Substitutions in a minibinder against the zinc-dependent sulfurtransferase SufU

The target is the bacterial zinc-dependent sulfurtransferase SufU.

Target sequence: MAQDTSPAFPMDELDELYREVILDHYRNPRNRSPVPHADIASEGQNPFCGDEVAVQIRLEGERIVQVGVQGRGCSISQASASMMGELLKGKTVGEALGLSRRVREMLQGKALSPQELEELGDLEALRGVSKFPVRIKCALLGWMTLEEGIAQWRKGASTRR

Starting binder sequence: MRRRIRKMIDRITRLIEEIIEKVKDDPLLEKFLKQALKYREEFRKYIEKFERIVAAGGDDEEAQLKELLRALKMLNRHLKRLLADAEAELAAQ

Predicted structure:
Amino acid sequence: MAQDTSPAFPMDELDELYREVILDHYRNPRNRSPVPHADIASEGQNPFCGDEVAVQIRLEGERIVQVGVQGRGCSISQASASMMGELLKGKTVGEALGLSRRVREMLQGKALSPQELEELGDLEALRGVSKFPVRIKCALLGWMTLEEGIAQWRKGASTRR
Amino acid sequence: MRRRIRKMIDRITRLIEEIIEKVKDDPLLEKFLKQALKYREEFRKYIEKFERIVAAGGDDEEAQLKELLRALKMLNRHLKRLLADAEAELAAQ
């Protein structure tokens, strides 16, 4: 009957549209081609479940012009990483960090303004994940990987001055 | 806000019709038809929600309509992607 329970994850309390959006990103991940000669390349894994993500970013100045995201794991981690890849294109590194903070706030259950939710695009579909603390780590894996990559890139940029 | 939502509803209606017409008779595109029909069902529910919000006319109408508009914008983006993916599959055949 309920085909959306095929990937056994706790999404039965989500809006049906939000569920379809999550499944679409899981089944059709965006930006999965690796980016050669990336300015930022970072890999992360969830040590408790083994979910993995890799992120590559090519920059022009501080503006993200190309994104590659690859991963393995649960549908939540994969969908979140795919949504991140779409959202990051055209953003500056600073804007990306701001978006990362907003996603964390949303997943922690904080009320976001309508404008803040609009800026998250498809990631609003993950709002219901805040009800399932174990899934919050899944949804954040790609974003934490991005933050680490940006932090390392900034250390290199400081050194090159 | 009511007028913006009516315009978005008209846009989404035409987009769903275009997708279904393009894919309905090709068995290689059945996955696109199935997804379009799921989105059409969600769209119908959002139209009904719009009608209920307007009929109630409550103090929170603007906030409810803003939330509905965000959902309709999300649906529109995914329908556009669905159409593009279906067209790419046709071109590959």

All structures and substitution effects described here come from computation, and none has been measured experimentally.

Step 1. R77H replaces an arginine in binder helix 3 that forms a salt bridge with target D122. The variant scores below the starting design, which remains the reference. No reliable bound arrangement is obtained, but a shorter, mostly neutral histidine is probably a poor substitute in an ion pair.

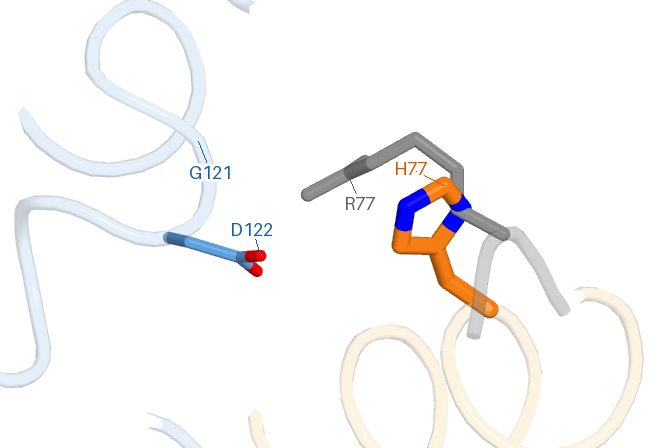
R77H near target G121 and D122, with the old side chain in gray, the new one in orange and target residues in blue. Dashes in these pictures mark polar contacts in a single prediction; a bond that most other predictions lack is treated as absent in the text.

Step 2. H78Y changes the next binder residue, which rests against target V21 and D122 and hydrogen bonds to the latter. The substitution is computed to be unfavorable and is dropped. The modelled complex is too uncertain to show what the tyrosine touches, though its greater length may be hard to accommodate.

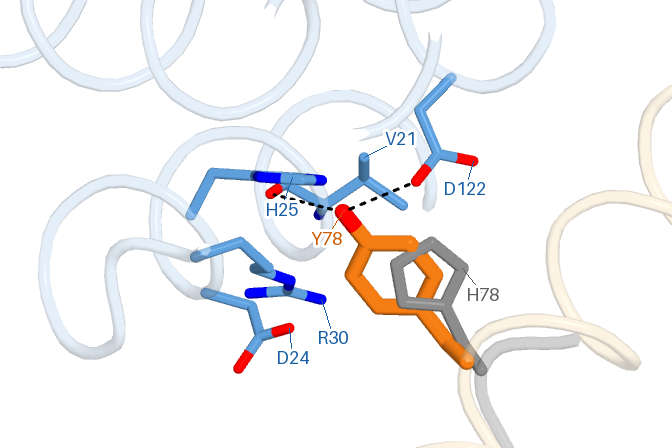
H78Y with target V21, D24, H25, R30 and D122.

Step 3. R70Q alters a helix 3 arginine that lies along target L117 and E118 and pairs with E124, close to the like charge of target R127. The variant is a far poorer predicted binder, so the arginine stays. The binder cannot be placed with confidence, and loss of the salt bridge is only a plausible cause.

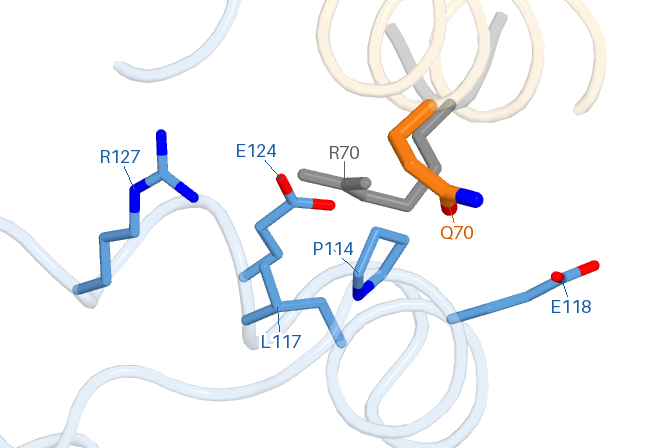
R70Q among target P114, L117, E118, E124 and R127.

Step 4. R70N puts a shorter amide in place of the same arginine, which touches target L117, E118 and E124. It underperforms in silico by a wide margin and is set aside. Again no dependable structure emerges, but the two results suggest that a neutral amide cannot replace arginine's reach and charge.

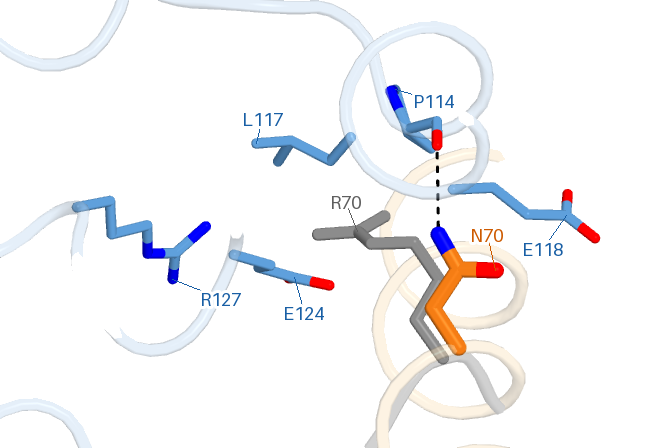
R70N with target P114, L117, E118, E124 and R127.

Step 5. E42I, in binder helix 2, replaces a glutamate that sits against another acid, target E16. The variant scores far above the starting design and becomes the reference. The isoleucine touches target E16 and L17, while binder Y46 gains contact with target E13 and a hydrogen bond to its backbone. The gain probably combines relief of charge repulsion with nonpolar packing against the leucine.

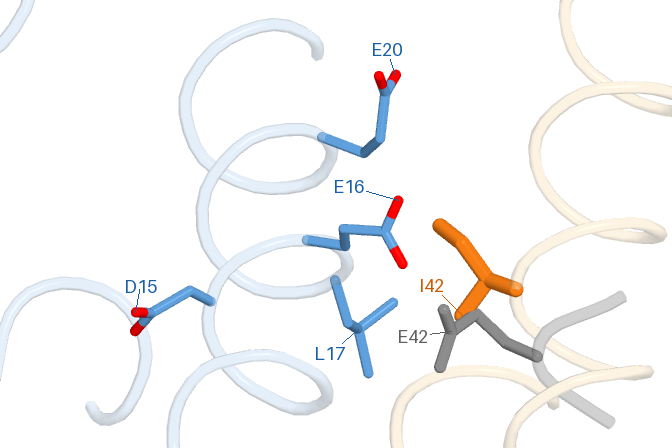
E42I facing target D15, E16, L17 and E20.

Step 6. I42V trims one carbon from the new isoleucine, which contacts target E16 and L17. The change is predicted to be damaging, and I42 is retained. Valine still meets E16 but no longer reaches L17. Since both side chains are neutral, this suggests that the leucine contact contributes beyond the removal of a negative charge.

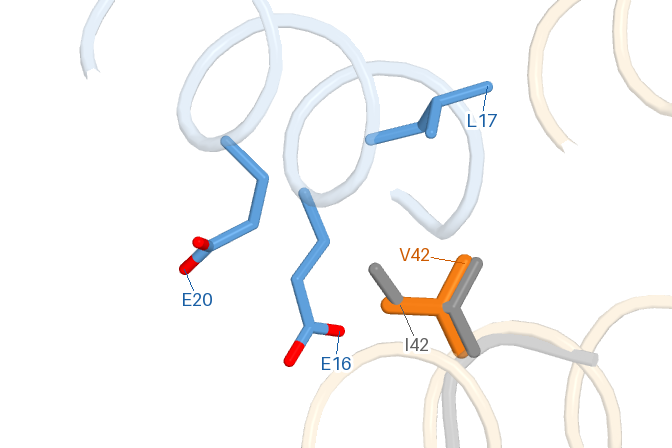
I42V beside target E16, L17 and E20.

Step 7. R81W replaces a helix 3 arginine that leans on the similarly charged target R30 and, in the current reference, forms a salt bridge with target E86. It is predicted to be tolerated, with no clear gain, and the reference is unchanged. Tryptophan lies against target H25, R30 and E86, and binder H78 picks up target D24. The added packing and relieved repulsion may roughly offset the lost ion pair.

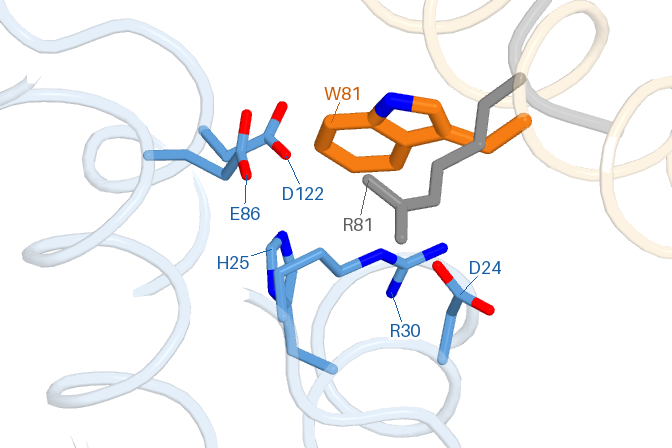
R81W with target D24, H25, R30, E86 and D122.

Step 8. K38R lengthens a basic residue in helix 2 that only grazes target E20. The variant scores about level with the reference and is not carried forward. Arginine forms salt bridges with target E16 and E20 but also approaches target R19, and binder E67 gains contact with target L14. Repulsion from R19 and the cost of stripping water from charged groups may cancel the benefit of the new pairs.

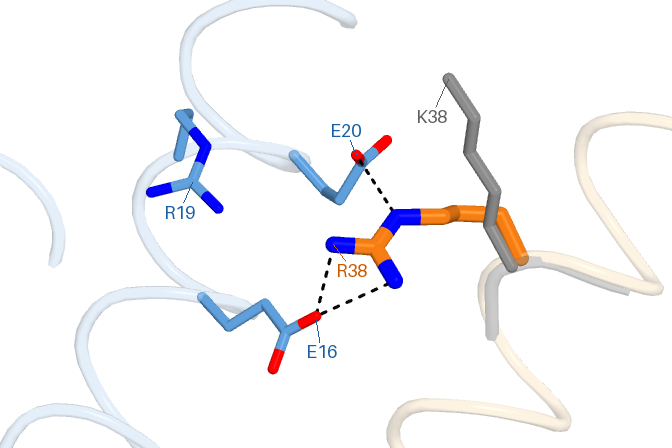
K38R near target E16, R19 and E20.

Step 9. H78W places a double ring where histidine contacts target V21 and hydrogen bonds to D122. The substitution is computed to be strongly unfavorable, and the histidine stays. Tryptophan keeps those interactions and adds target D24 and H25. Elsewhere, helix 2 gains some packing, but hydrogen bonds from binder Q35 to target E20 and from binder Y46 to target E13 disappear, as does contact between binder R70 and target E118. The bulky ring may shift the binder at the expense of the wider interface.

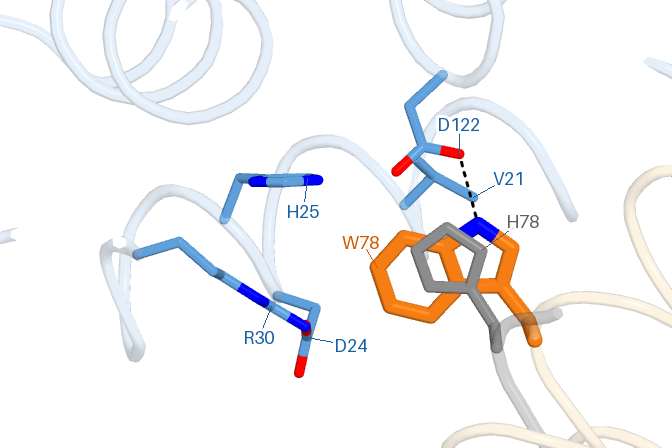
H78W among target V21, D24, H25, R30 and D122.

Step 10. R77Y exchanges the arginine paired with target D122 for an aromatic residue. The result is a poorer predicted binder and is not kept. Tyrosine makes only glancing contact with target E86 and D122, and binder R70 loses its contact with target E118. Together with R77H, this points to a need for positive charge opposite D122.

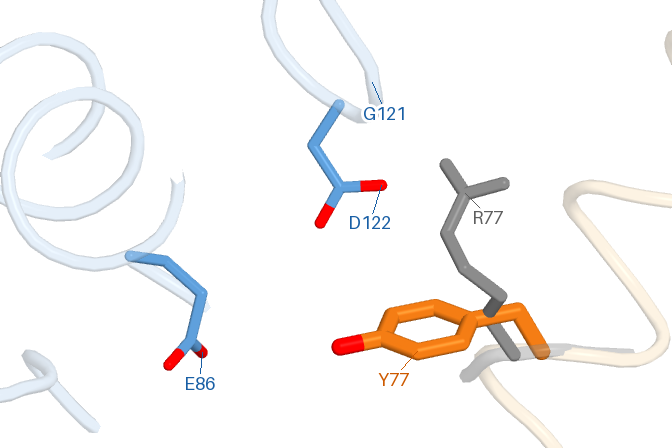
R77Y near target E86, G121 and D122.

Step 11. H78Y is now made in the reference carrying I42, where the histidine still engages target V21 and D122. The variant scores far below the reference and is discarded. Tyrosine touches target V21, D24 and D122 and hydrogen bonds to H25 and D122, so its own contacts do not explain the result. Although some contacts form elsewhere, binder Y46 loses its hydrogen bond to target E13 and binder R70 no longer packs against target E124. As with tryptophan, a larger ring may disturb the overall fit.

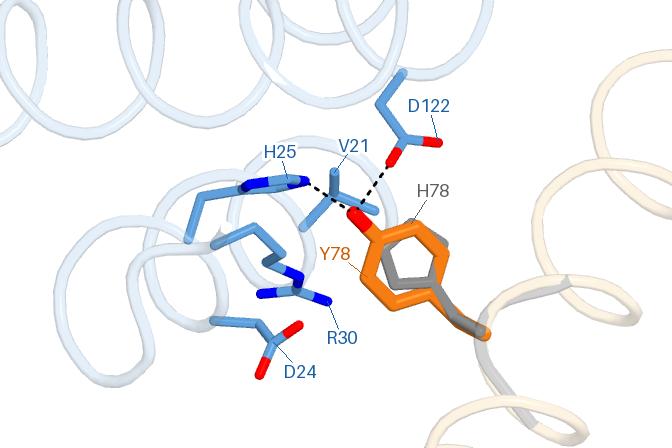
H78Y beside target V21, D24, H25, R30 and D122.

Step 12. R70M puts a long, neutral side chain where arginine spans target L117, E118 and E124 and forms a salt bridge with the last. It underperforms in silico, leaving the reference as it is. Methionine preserves the packing against L117 and E118 but loses E124. Nonpolar length therefore appears to supply only part of what arginine offers.

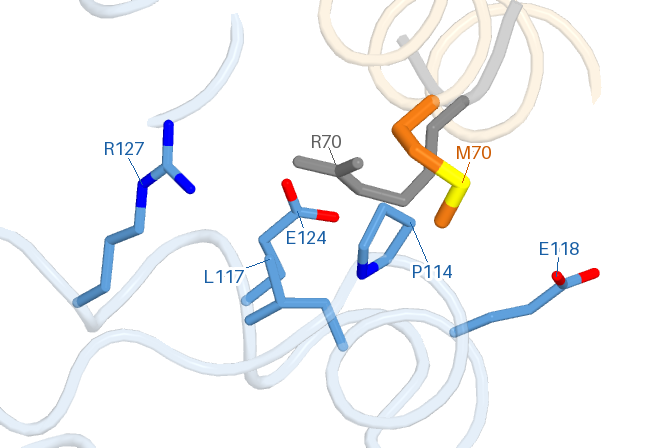
R70M facing target P114, L117, E118, E124 and R127.

Step 13. K66E reverses the charge of a helix 3 residue that has no consistent contact with the target. The substitution is predicted to be advantageous and joins I42 in the reference. Glutamate rests against target P114, while binder Y46 loses its hydrogen bond to target E13. These contacts do not clearly explain the gain. One possibility is that an acid one helical turn from binder R70 helps to position that arginine.

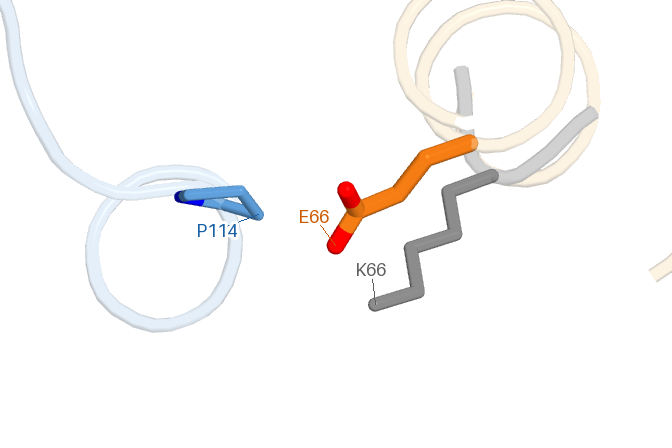
K66E next to target P114.

Step 14. R70N is repeated in this reference, where the arginine contacts target L117 and pairs with E124. The variant is a poorer predicted binder, and R70 is retained. Asparagine gives up both partners for a hydrogen bond to the backbone of target P114. Among other shifts, binder Y46 regains its hydrogen bond to target E13 while binder K49 loses a salt bridge to that residue. The new hydrogen bonds apparently fail to compensate for the lost packing and ion pairs.

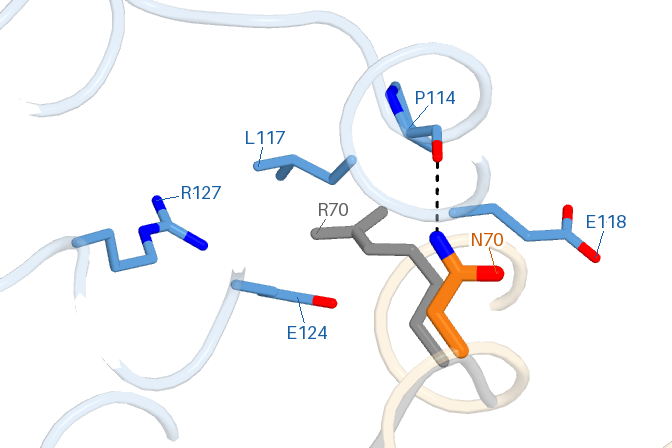
R70N beside target P114, L117, E118, E124 and R127.

Step 15. R70A cuts the side chain that reaches target L117 and E124 back to a methyl group. The change is predicted to be severely damaging and is not adopted. Alanine makes no lasting contact with the target. Every replacement tried here removes the repulsion from target R127 yet fares worse, which suggests that arginine's packing and salt bridge outweigh that cost.

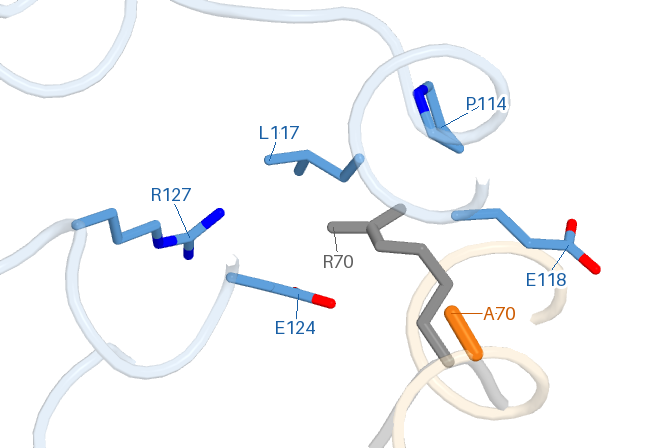
R70A with target P114, L117, E118, E124 and R127.

Step 16. Y46I replaces a helix 2 tyrosine that lies across target E13, L14 and L17. The variant outperforms the reference in silico and takes its place. Isoleucine touches only L14, but binder A71 now meets that leucine as well, and binder K49 moves its salt bridge from target E13 to D12. The smaller side chain may let both helices settle more closely around L14.

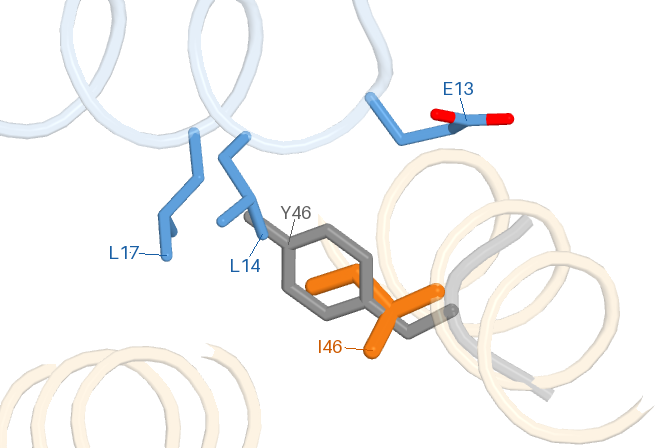
Y46I facing target E13, L14 and L17.

The best design in the series is E42I+Y46I+K66E, which scores far above the starting design and has a confidently predicted interface.

Final binder sequence: MRRRIRKMIDRITRLIEEIIEKVKDDPLLEKFLKQALKYREIFRKIIEKFERIVAAGGDDEEAQLEELLRALKMLNRHLKRLLADAEAELAAQ

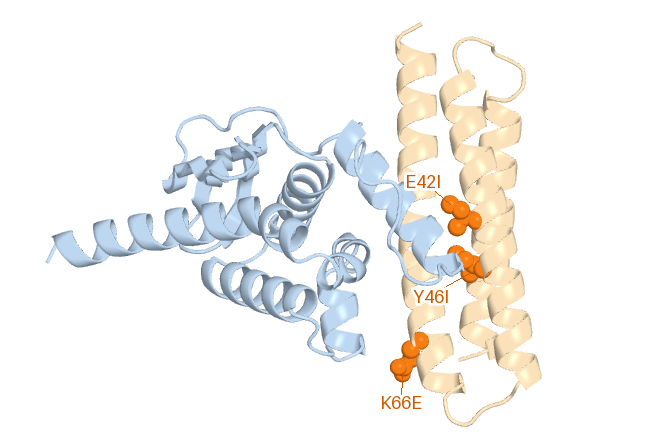
The whole final complex, with the target in pale blue, the binder in pale orange and the side chains that differ from the start as orange spheres.

The predictions favor a binder that covers target L14, L17, Y18 and V21 with nonpolar side chains and meets the surrounding acids with basic ones. On binder helix 2, they prefer isoleucine at position 42, where it reaches target L17 and avoids a like charge beside E16, and isoleucine over tyrosine at position 46. Binder A71, M74 and L75 complete this nonpolar patch in the model, and binder K38, K45, K49, R52 and K73 supply salt bridges around it, although of these only K38 is varied.

On binder helix 3, the predictions favor arginine at position 70 for target L117 and E124, arginine at 77 for target D122, and a compact, hydrogen-bonding histidine at 78 against target V21 and D122. Glutamate is preferred to lysine at 66, for reasons that remain uncertain. Binder positions 38 and 81 tolerate arginine and tryptophan, respectively, without clear benefit. The predictions disfavor glutamate or the short valine at 42, loss of positive charge at 70 or 77, and larger aromatic rings at 78, even when those rings add contacts.